# Fitting an antibody to a DUF739 family protein

A helical glutamine, within reach of two heavy-chain loops, marks this site on a DUF739 family protein from *Dialister invisus*. The binder is an antibody Fv with a heavy chain (HC) and a light chain (LC). The structures here are computed rather than measured, so every effect on binding is a prediction.

Target: MVNLKKLNQSIIQSGVKKEYIAKELGITSQALYNKLKGKVEFKVSEVYNISKILRLTQEDITSIFFTQNVEFKSTKKVR

Starting design: VH: QVQLQESGAELVRPGASVKLSCKASGYTYTNSAMNWVKQRPGQGLEWIGNIGPQTGSTNYNQKFKDKATLTVDKSSNTAYIQLSSPTSEDSAVYYCTRYHNGPLYWGQGTTLTVSA VL: DIQLTQSPALMSASPGEKVTMTCSASSSLIIVYWYQQKPRSSPKPWIYLTDSLASGVPARFSGSGSGTSYSLTISSMEAEDAATYYCQQAEDDPYTFGGGTKLELK

The predicted pose of the binder on its target:
């Protein structure tokens, strides 16, 4: 569901500090770290707010948060 | 299409402040941070920091916090790095770099030589 | 700071040989970048997002890995592939690079 590589790339590309992102989302830096590693899911409000912080385009939002991703353990894509 | 044009080589005396520039062109995004990277002869690559081209917000590698100052001029689409009190340790090639649709693009590099 | 350790520091390969070099991270990563640098030239983007080839990179190159272990592979060495290759992470400040693998034509 979430494309973590593209999300992490968007943060890297922007140069926005992860501490600032965590503060604006109302979560700890460790909580943000766990979400960026895929250990914990993002809430809908967090998706909205991080998209605004990073100034993501609609194409970016769609490709990061609403893309079908089927790359399970090097399996081939389905759909 | 994306181009980063850096200023020319510099030869300076120790202690003489120096400011290097990087002009960007061909970008479709203005929110991508400009990074600066140092490479000394025979050594690897070191990230100095970055600056947001719209906001002027900076992040520094702590190692360079007291050495480097990053600025931007939005009207000319130019980023700058100023090195305070240069020493021979500051002699290196300095690259400006910027991510664009995934990969990190590099300028041609500016060689700084600090004469002993 | 996340340390990136590249192995080997120096290697040689004859034309046609398969080449594999590694990048080990001191902490788990999601993304690793790779750059190619030739003498008197700036680094060029080579592989981004761990396994995506930058524009103009020959299909004989590939990237792979996850967690703390990443690699760059050349399926069949060509003379033009002789260069120094660097890996990089930008997930934690400060951004860090590996020490490089110098690949020479044998």
């Amino acid at each position: 569901m979430v494309n973590l590589k593209k999300l992490n790339q968007s943060i890297i590309q922007s140069g926005v500090k992860k501490e600032y992102i965590a503060k604006e989302l109302g979560i700890t830096s460790q909580a943000l770290y766990n979400k960026l590693k895929g250990k914990v899911e993002f809430k809908v409000s967090e998706v909205y707010n991080i998209s605004k912080i990073l100034r993501l385009t609609q194409e970016d939002i769609t490709s990061i948060f609403f893309t079908q991703n089927v790359e399970f353990k090097s399996t081939k894509k389905v759909r | 299409q994306v181009q980063l044009q850096e200023s020319g080589a510099e030869l300076v005396r120790p202690g003489a402040s120096v400011k290097l520039s990087c002009k960007a062109s061909g970008y479709t995004y203005t929110n991508s941070a400009m990074n600066w990277v140092k490479q000394r002869p025979g050594q690897g690559l070191e990230w100095i920091g970055n600056i947001g081209p719209q906001t002027g917000s900076t992040n520094y590698n702590q190692k360079f916090k007291d050495k480097a100052t990053l600025t931007v001029d939005k009207s000319s689409n130019t980023a700058y790095i100023q090195l305070s009190s240069p020493t021979s340790e500051d002699s290196a090639v300095y690259y400006c770099t910027r991510y664009h649709n995934g990969p990190l693009y590099w300028g041609q590099g500016t060689t700084l030589t600090v004469s002993a | 700071d996340i340390q990136l350790t590249q192995s080997p520091a120096l290697m040689s390969a004859s034309p046609g040989e398969k080449v594999t070099m590694t990048c080990s991270a001191s902490s788990s990563l999601i993304i690793v970048y790779w750059y190619q640098q030739k003498p008197r030239s700036s680094p060029k983007p080579w592989i981004y997002l761990t396994d995506s080839l930058a524009s103009g990179v020959p299909a004989r190159f590939s990237g792979s890995g996850s967690g703390t272990s990443y690699s760059l592979t050349i399926s069949s060495m060509e003379a033009e592939d002789a260069a120094t290759y660097y890996c990089q992470q930008a997930e934690d400040d400060p951004y860090t690079f590996g020490g490089g693998t110098k690949l020479e034509l044998k």

Numbering runs sequentially along each chain, without an antibody numbering scheme. Residues with no HC or LC label belong to the target.

## The light-chain loops and the helical face

LC Ile31 in CDR-L1 rests against Lys5, Asn8 and Gln9, while LC Glu91 in CDR-L3 forms a salt bridge with Lys37. Following LC I31F and LC E91D, how does the mutant compare with the starting design, our initial running best? It is predicted to bind comparably and is not kept. The phenylalanine loses Gln9, and the shorter aspartate loses the salt bridge but retains a backbone hydrogen bond to Lys18. New contacts elsewhere may compensate.

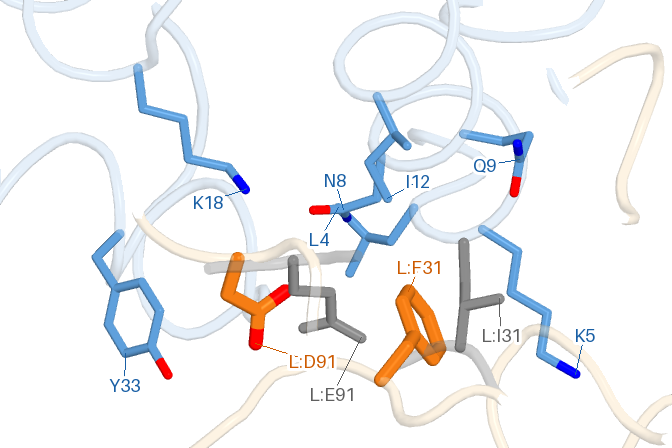
LC I31F and LC E91D near Lys5, Asn8, Gln9 and Lys18, with old side chains gray, new ones orange and target residues blue. Here and below, any dashes link polar atoms that lie close in one sampled model; a bond that most other predictions lack is treated as absent in the text.

Should we expect LC L29I and LC E91L to change binding, given that LC Leu29 grazes Lys37 and LC Glu91 pairs with it? Yes, for the worse, in the prediction. The isoleucine makes no lasting contact, and the new leucine trades the salt bridge for packing on Tyr33. Aspartate lacked that bridge too, so lost negative charge or a disturbed CDR-L1 is a likelier cause.

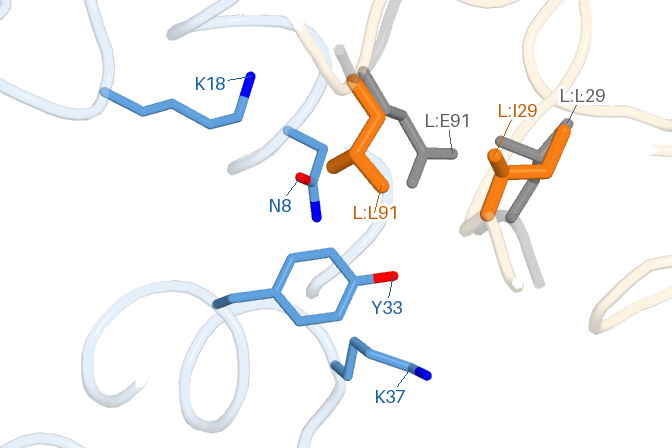
LC E91L and LC L29I near Lys18, Tyr33 and Lys37.

HC Tyr99 in CDR-H3 lies against Ile12 and Gln13. If we swap in HC Y99F with LC I31L, beside Lys5, Asn8 and Gln9, does the binder hold on differently? Not really, according to the model. The phenylalanine keeps both contacts, suggesting that the hydroxyl is dispensable, while the leucine retains only Lys5.

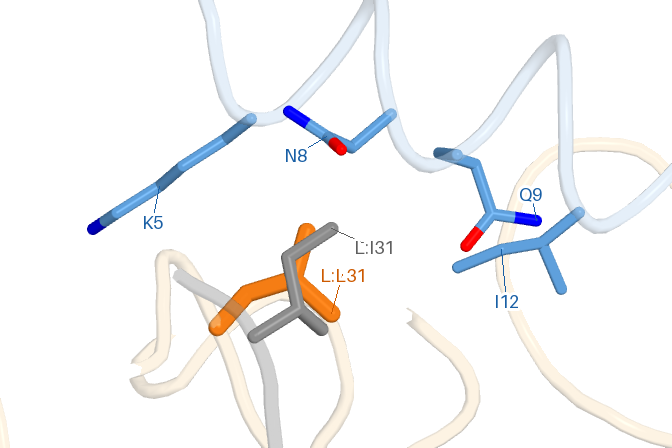
LC I31L near Lys5, Asn8, Gln9 and Ile12.

In CDR-L3, LC Ala90 packs against Ile12 and LC Tyr95 just brushes it. Do LC A90S and LC Y95Q strengthen binding? No, predicted binding stays about the same. The small serine still meets Ile12, and the glutamine gives up a contact that was already marginal.

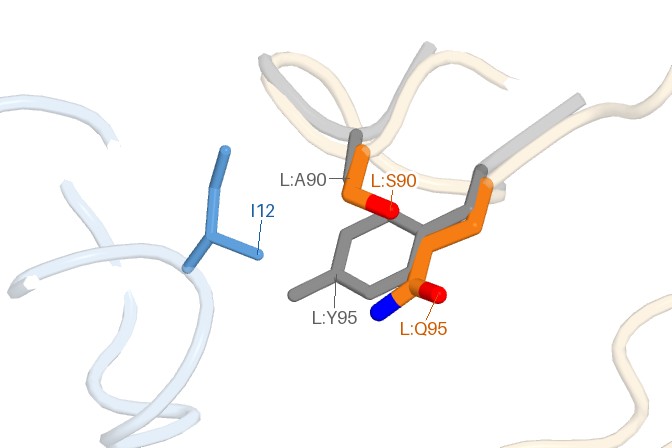
LC A90S and LC Y95Q near Ile12.

## The helix end and neighboring loops

HC Asn50 in CDR-H2 skims Gly15, and HC Tyr99 covers Ile12 and Gln13. How does the mutant with HC N50I and HC Y99R compare with the running best? It is predicted to bind far worse. No reliable pose emerges, so its contacts cannot be read. Placing a charge against hydrophobic Ile12 is one possible cause.

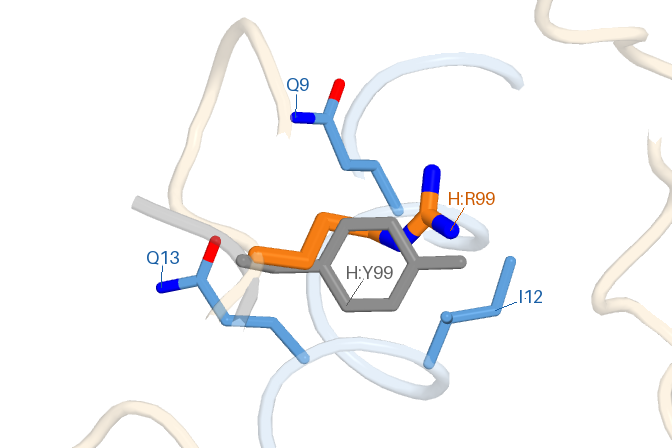
HC Y99R near Gln9, Ile12 and Gln13.

HC Tyr29 has no steady contact, whereas HC Asn59 hydrogen-bonds to the Gly15 backbone and leans on Lys17. Should HC Y29S and HC N59Q leave binding intact? Yes, that is the prediction. The serine also stays clear of the target, and the glutamine's amide preserves both interactions.

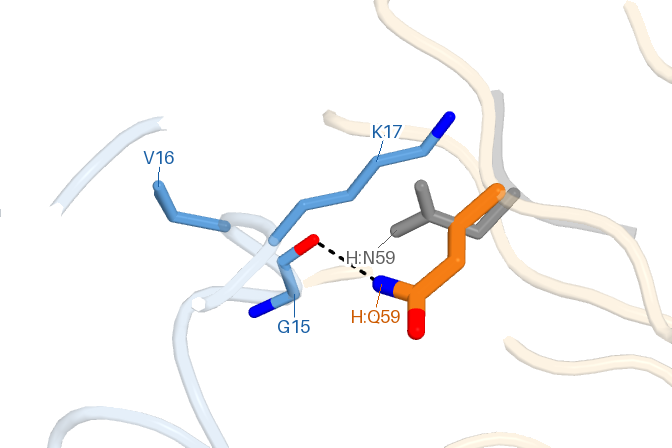
HC N59Q near Gly15, Val16 and Lys17.

HC Asn31 in CDR-H1 lightly touches Gln13, Ser14, Leu54 and Arg55, and HC Gly52 in CDR-H2 has no regular partner. With HC N31F and HC G52N, does the binder hold on differently? Yes, it is predicted to hold better, and this mutant becomes the running best. The ring packs against Ser14, Val16, Leu54 and Arg55, the new asparagine bonds to the Ser14 backbone, and HC Tyr29 now bonds to the Leu54 backbone. Covering a partly hydrophobic patch and satisfying a backbone group could both help.

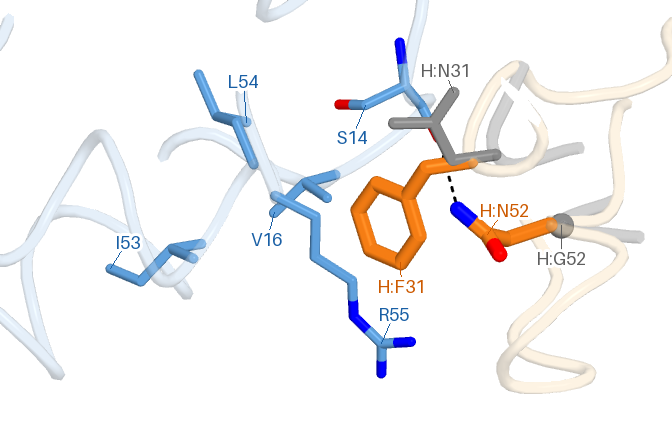
HC N31F and HC G52N near Ser14, Val16, Leu54 and Arg55.

Do HC T58D and LC I31R strengthen binding, where the threonine grazes Lys17 and the isoleucine meets Lys5, Asn8 and Gln9? No, predicted binding becomes much weaker. The aspartate finds no partner, and the arginine scarcely reaches Lys5. Leucine also shed contacts at this position without evident cost, so repulsion from Lys5 is a plausible culprit, though HC T58D may contribute.

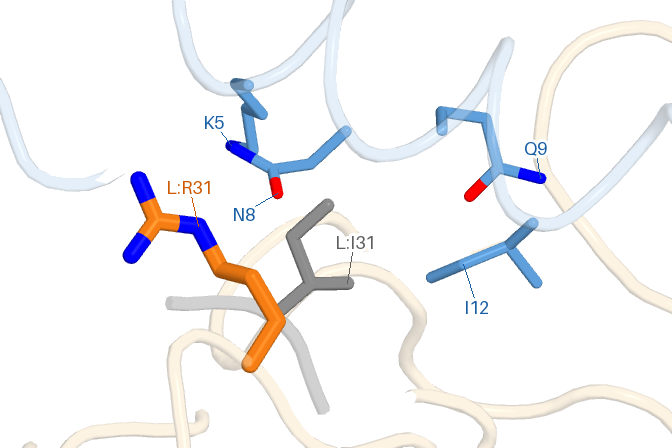
LC I31R near Lys5, Asn8 and Gln9.

HC Thr55 sits at the fringe of Arg55, and LC Ala90 against Ile12. Following HC T55I and LC A90S, how does the mutant compare with the running best? Its modeled binding is comparable. Both contacts remain as they were, and serine again seems an adequate substitute for alanine.

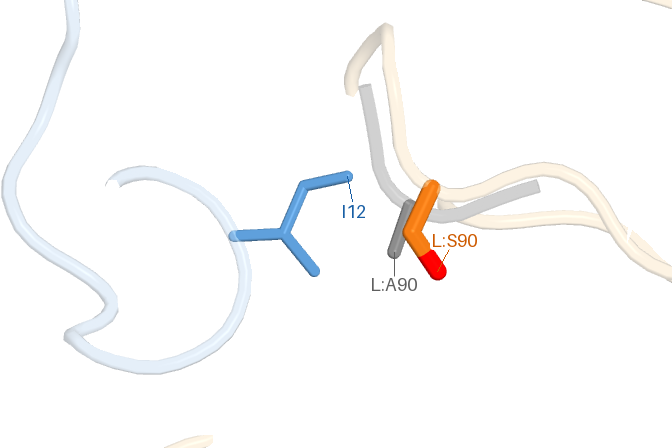
LC A90S near Ile12.

## The CDR1 loops and their surroundings

HC Tyr29 now packs on Gln13 and bonds to the Leu54 backbone, while the LC Ser28 backbone bonds to Lys37. Should HC Y29Q and LC S28D change binding? Yes, for the better, by prediction, making this mutant the running best. The glutamine exchanges the tyrosine's contacts for a hydrogen bond to Gln13, and the aspartate keeps the backbone bond. Amide pairing or extra negative charge near a lysine may help, although no new salt bridge appears.

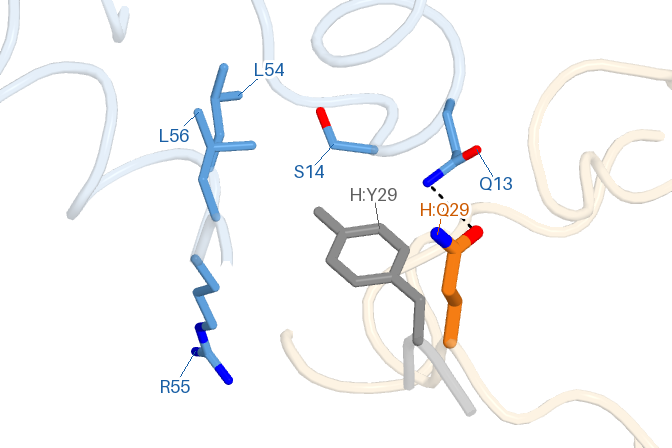
HC Y29Q near Gln13, Ser14, Leu54 and Arg55.

HC Ser32 brushes Gln13, and LC Asp51 in CDR-L2 forms a salt bridge with Lys5. If we introduce HC S32F and LC D51Y, does the grip change? Yes, it is predicted to loosen. The phenylalanine packs on Gln13 and the tyrosine on Lys5 and Thr75, but this added packing apparently cannot replace the charge pair.

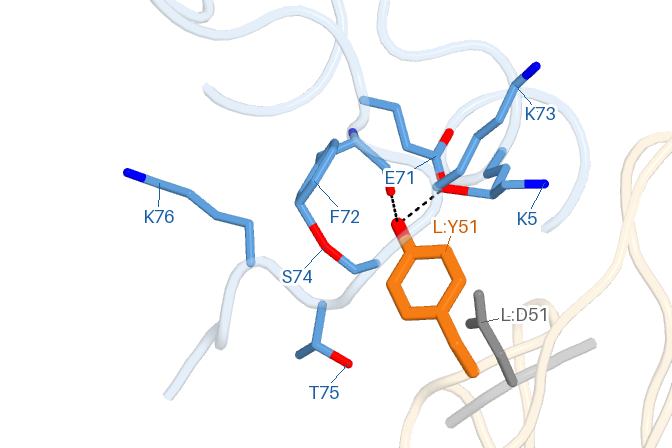
LC D51Y near Lys5 and Thr75.

HC Tyr99 and LC Ala90 both pack against Ile12, with the tyrosine also covering Gln13. Do HC Y99N and LC A90Y strengthen binding? No, computed binding weakens. Both still meet Ile12, but the asparagine leaves Gln13 for a hydrogen bond to Gln9, and LC Tyr33 and LC Leu49 lose packing. Losing one ring may hurt, as may squeezing in another.

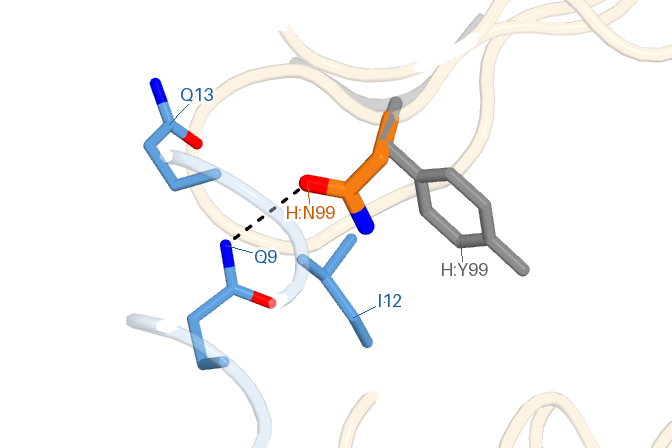
HC Y99N near Gln9, Ile12 and Gln13, with the old binder laid onto the new pose.

HC Gln29 bonds to Gln13, and HC Phe31 covers the Val16 and Leu54 patch. After HC Q29F and HC F31N, how does the mutant compare with the running best? It is expected to bind worse. The relocated ring finds no steady partner, and the asparagine only bonds to Arg55. HC Asn52 and HC Asn59 also lose their bonds to the target backbone, suggesting that CDR-H1 helps seat its neighbor.

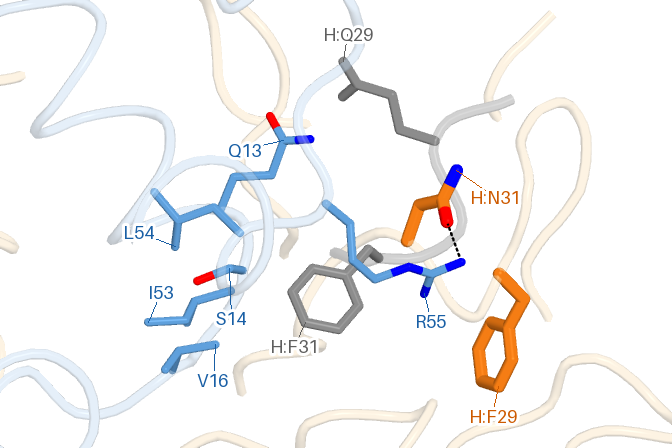
HC F31N and HC Q29F near Gln13, Val16, Leu54 and Arg55.

## Around the target's exposed backbone

LC Asp28 holds Lys37 through a backbone hydrogen bond, and LC Tyr95 hardly touches Ile12. Should LC D28Y and LC Y95R alter binding? Yes, the model improves, giving a new running best. The new tyrosine preserves the backbone bond, while the arginine packs on Ile12 and bonds to its backbone. HC Thr58 and HC Asn59 also gain bonds to Lys17. Arginine's long reach plausibly helps, since glutamine made no steady contact here, but neither replacement is tested alone.

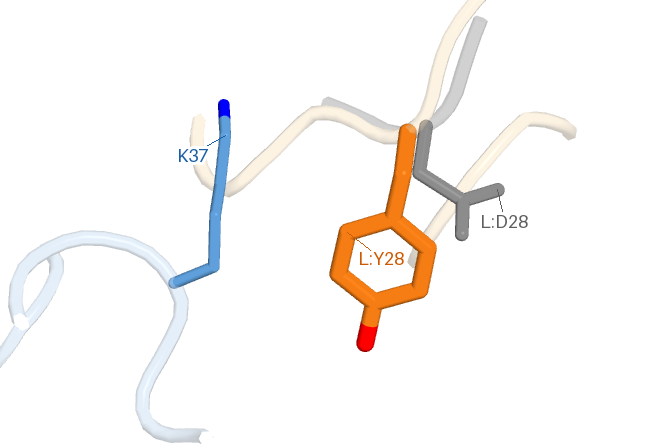
LC D28Y near Lys37.

HC Ser32 lies at the edge of Gln13, and HC Asn59 bonds to Lys17 and the Gly15 backbone. With HC S32D and HC N59F, does the binder hold on differently? Yes, its predicted hold weakens. The aspartate packs on Gln13, and the phenylalanine only rests on Lys17. Losing the amide's hydrogen bonds is a likely cost, though both larger replacements for HC Ser32 occur in weaker mutants.

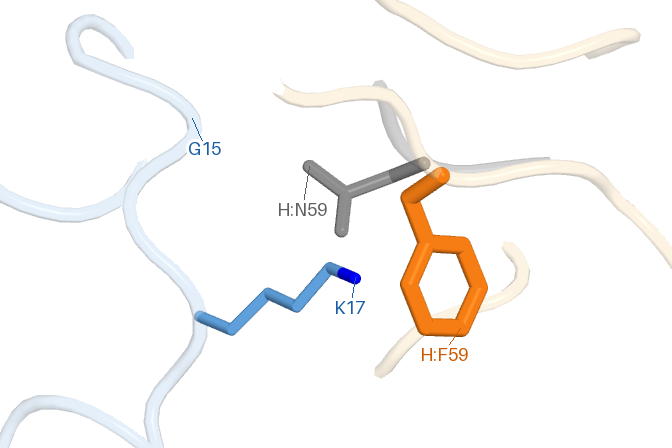
HC N59F near Gly15 and Lys17.

HC Ala33 shares a backbone-to-backbone hydrogen bond with Gln13, and HC Thr55 skims Arg55. Do HC A33S and HC T55W strengthen binding? No, the prediction hardly moves. The serine adds a bond to the Gln13 backbone, and the tryptophan reaches Val16 and Tyr20. The contacts do not explain why these additions bring no gain.

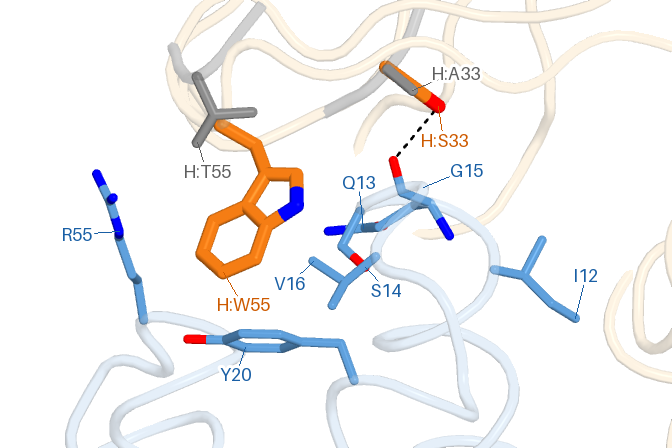
HC A33S and HC T55W near Gln13, Val16, Tyr20 and Arg55.

HC Ala33 and LC Tyr28 use their backbones to engage Gln13 and Lys37, respectively. Following HC A33T and LC Y28V, how does the mutant compare with the running best? It is predicted to bind comparably. Both bonds survive, and the threonine adds another to the Gln13 backbone. The LC Tyr28 ring seems unnecessary, which points toward LC Arg95 as the source of the earlier gain.

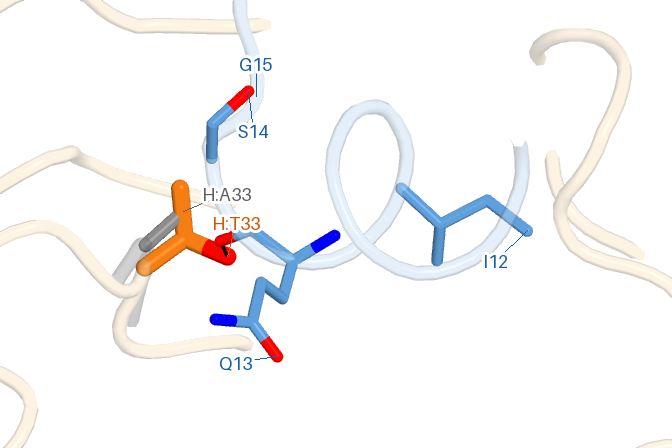
HC A33T near Ile12, Gln13, Ser14 and Gly15.

HC Asn50 barely meets Gly15, while LC Asp51 pairs with Lys5. Should HC N50P and LC D51G leave binding intact? No, it is predicted to worsen. The proline packs on Gly15, but the glycine loses the salt bridge, and HC Thr58 and HC Asn59 lose their hydrogen bonds. Both the missing charge and a distorted CDR-H2 could be responsible.

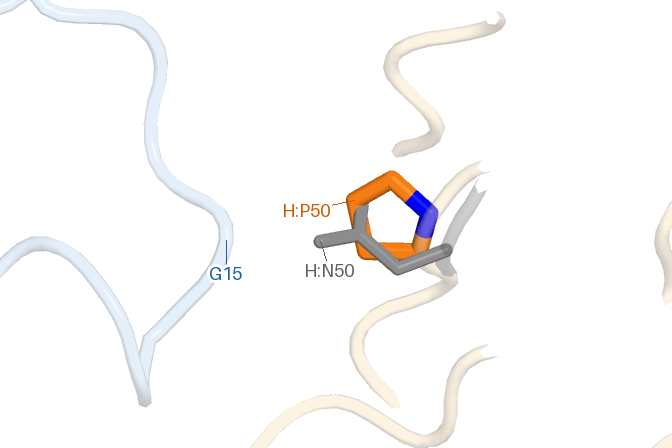
HC N50P near Gly15.

## What the target wants

The overall best carries HC Y29Q, HC N31F, HC G52N, LC S28Y and LC Y95R. It has a confidently modeled interface and is predicted to bind far better than the starting design.

Final design: VH: QVQLQESGAELVRPGASVKLSCKASGYTQTFSAMNWVKQRPGQGLEWIGNINPQTGSTNYNQKFKDKATLTVDKSSNTAYIQLSSPTSEDSAVYYCTRYHNGPLYWGQGTTLTVSA VL: DIQLTQSPALMSASPGEKVTMTCSASSYLIIVYWYQQKPRSSPKPWIYLTDSLASGVPARFSGSGSGTSYSLTISSMEAEDAATYYCQQAEDDPRTFGGGTKLELK

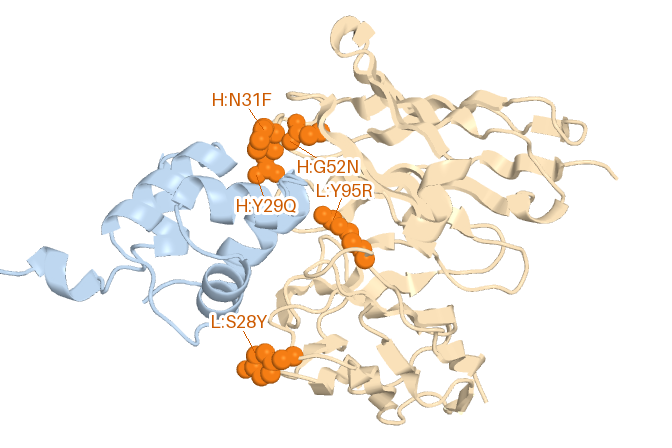
The final complex, with the target pale blue, the binder pale orange and side chains that differ from the start as orange spheres.

The predictions favor aromatic rings at HC 31, over Val16 and Leu54, and at HC 99, over Ile12 and Gln13. They favor hydrogen bonds to the backbone at the helix end: LC Arg95 to Ile12, HC Ala33 to Gln13, HC Asn52 to Ser14, and an amide at HC 59 to Gly15. Glutamine appears to suit HC 29.

On the light chain, they favor aspartate at LC 51 opposite Lys5, a hydrophobic residue at LC 31, a small one at LC 90 and an acid at LC 91. LC 28 works through its backbone and accepts varied side chains.

The predictions discourage arginine at LC 31 or HC 99, enlarging HC Ser32, and replacing HC Asn50 with isoleucine or proline. Because every mutant carries two replacements, these preferences for individual positions remain inferences.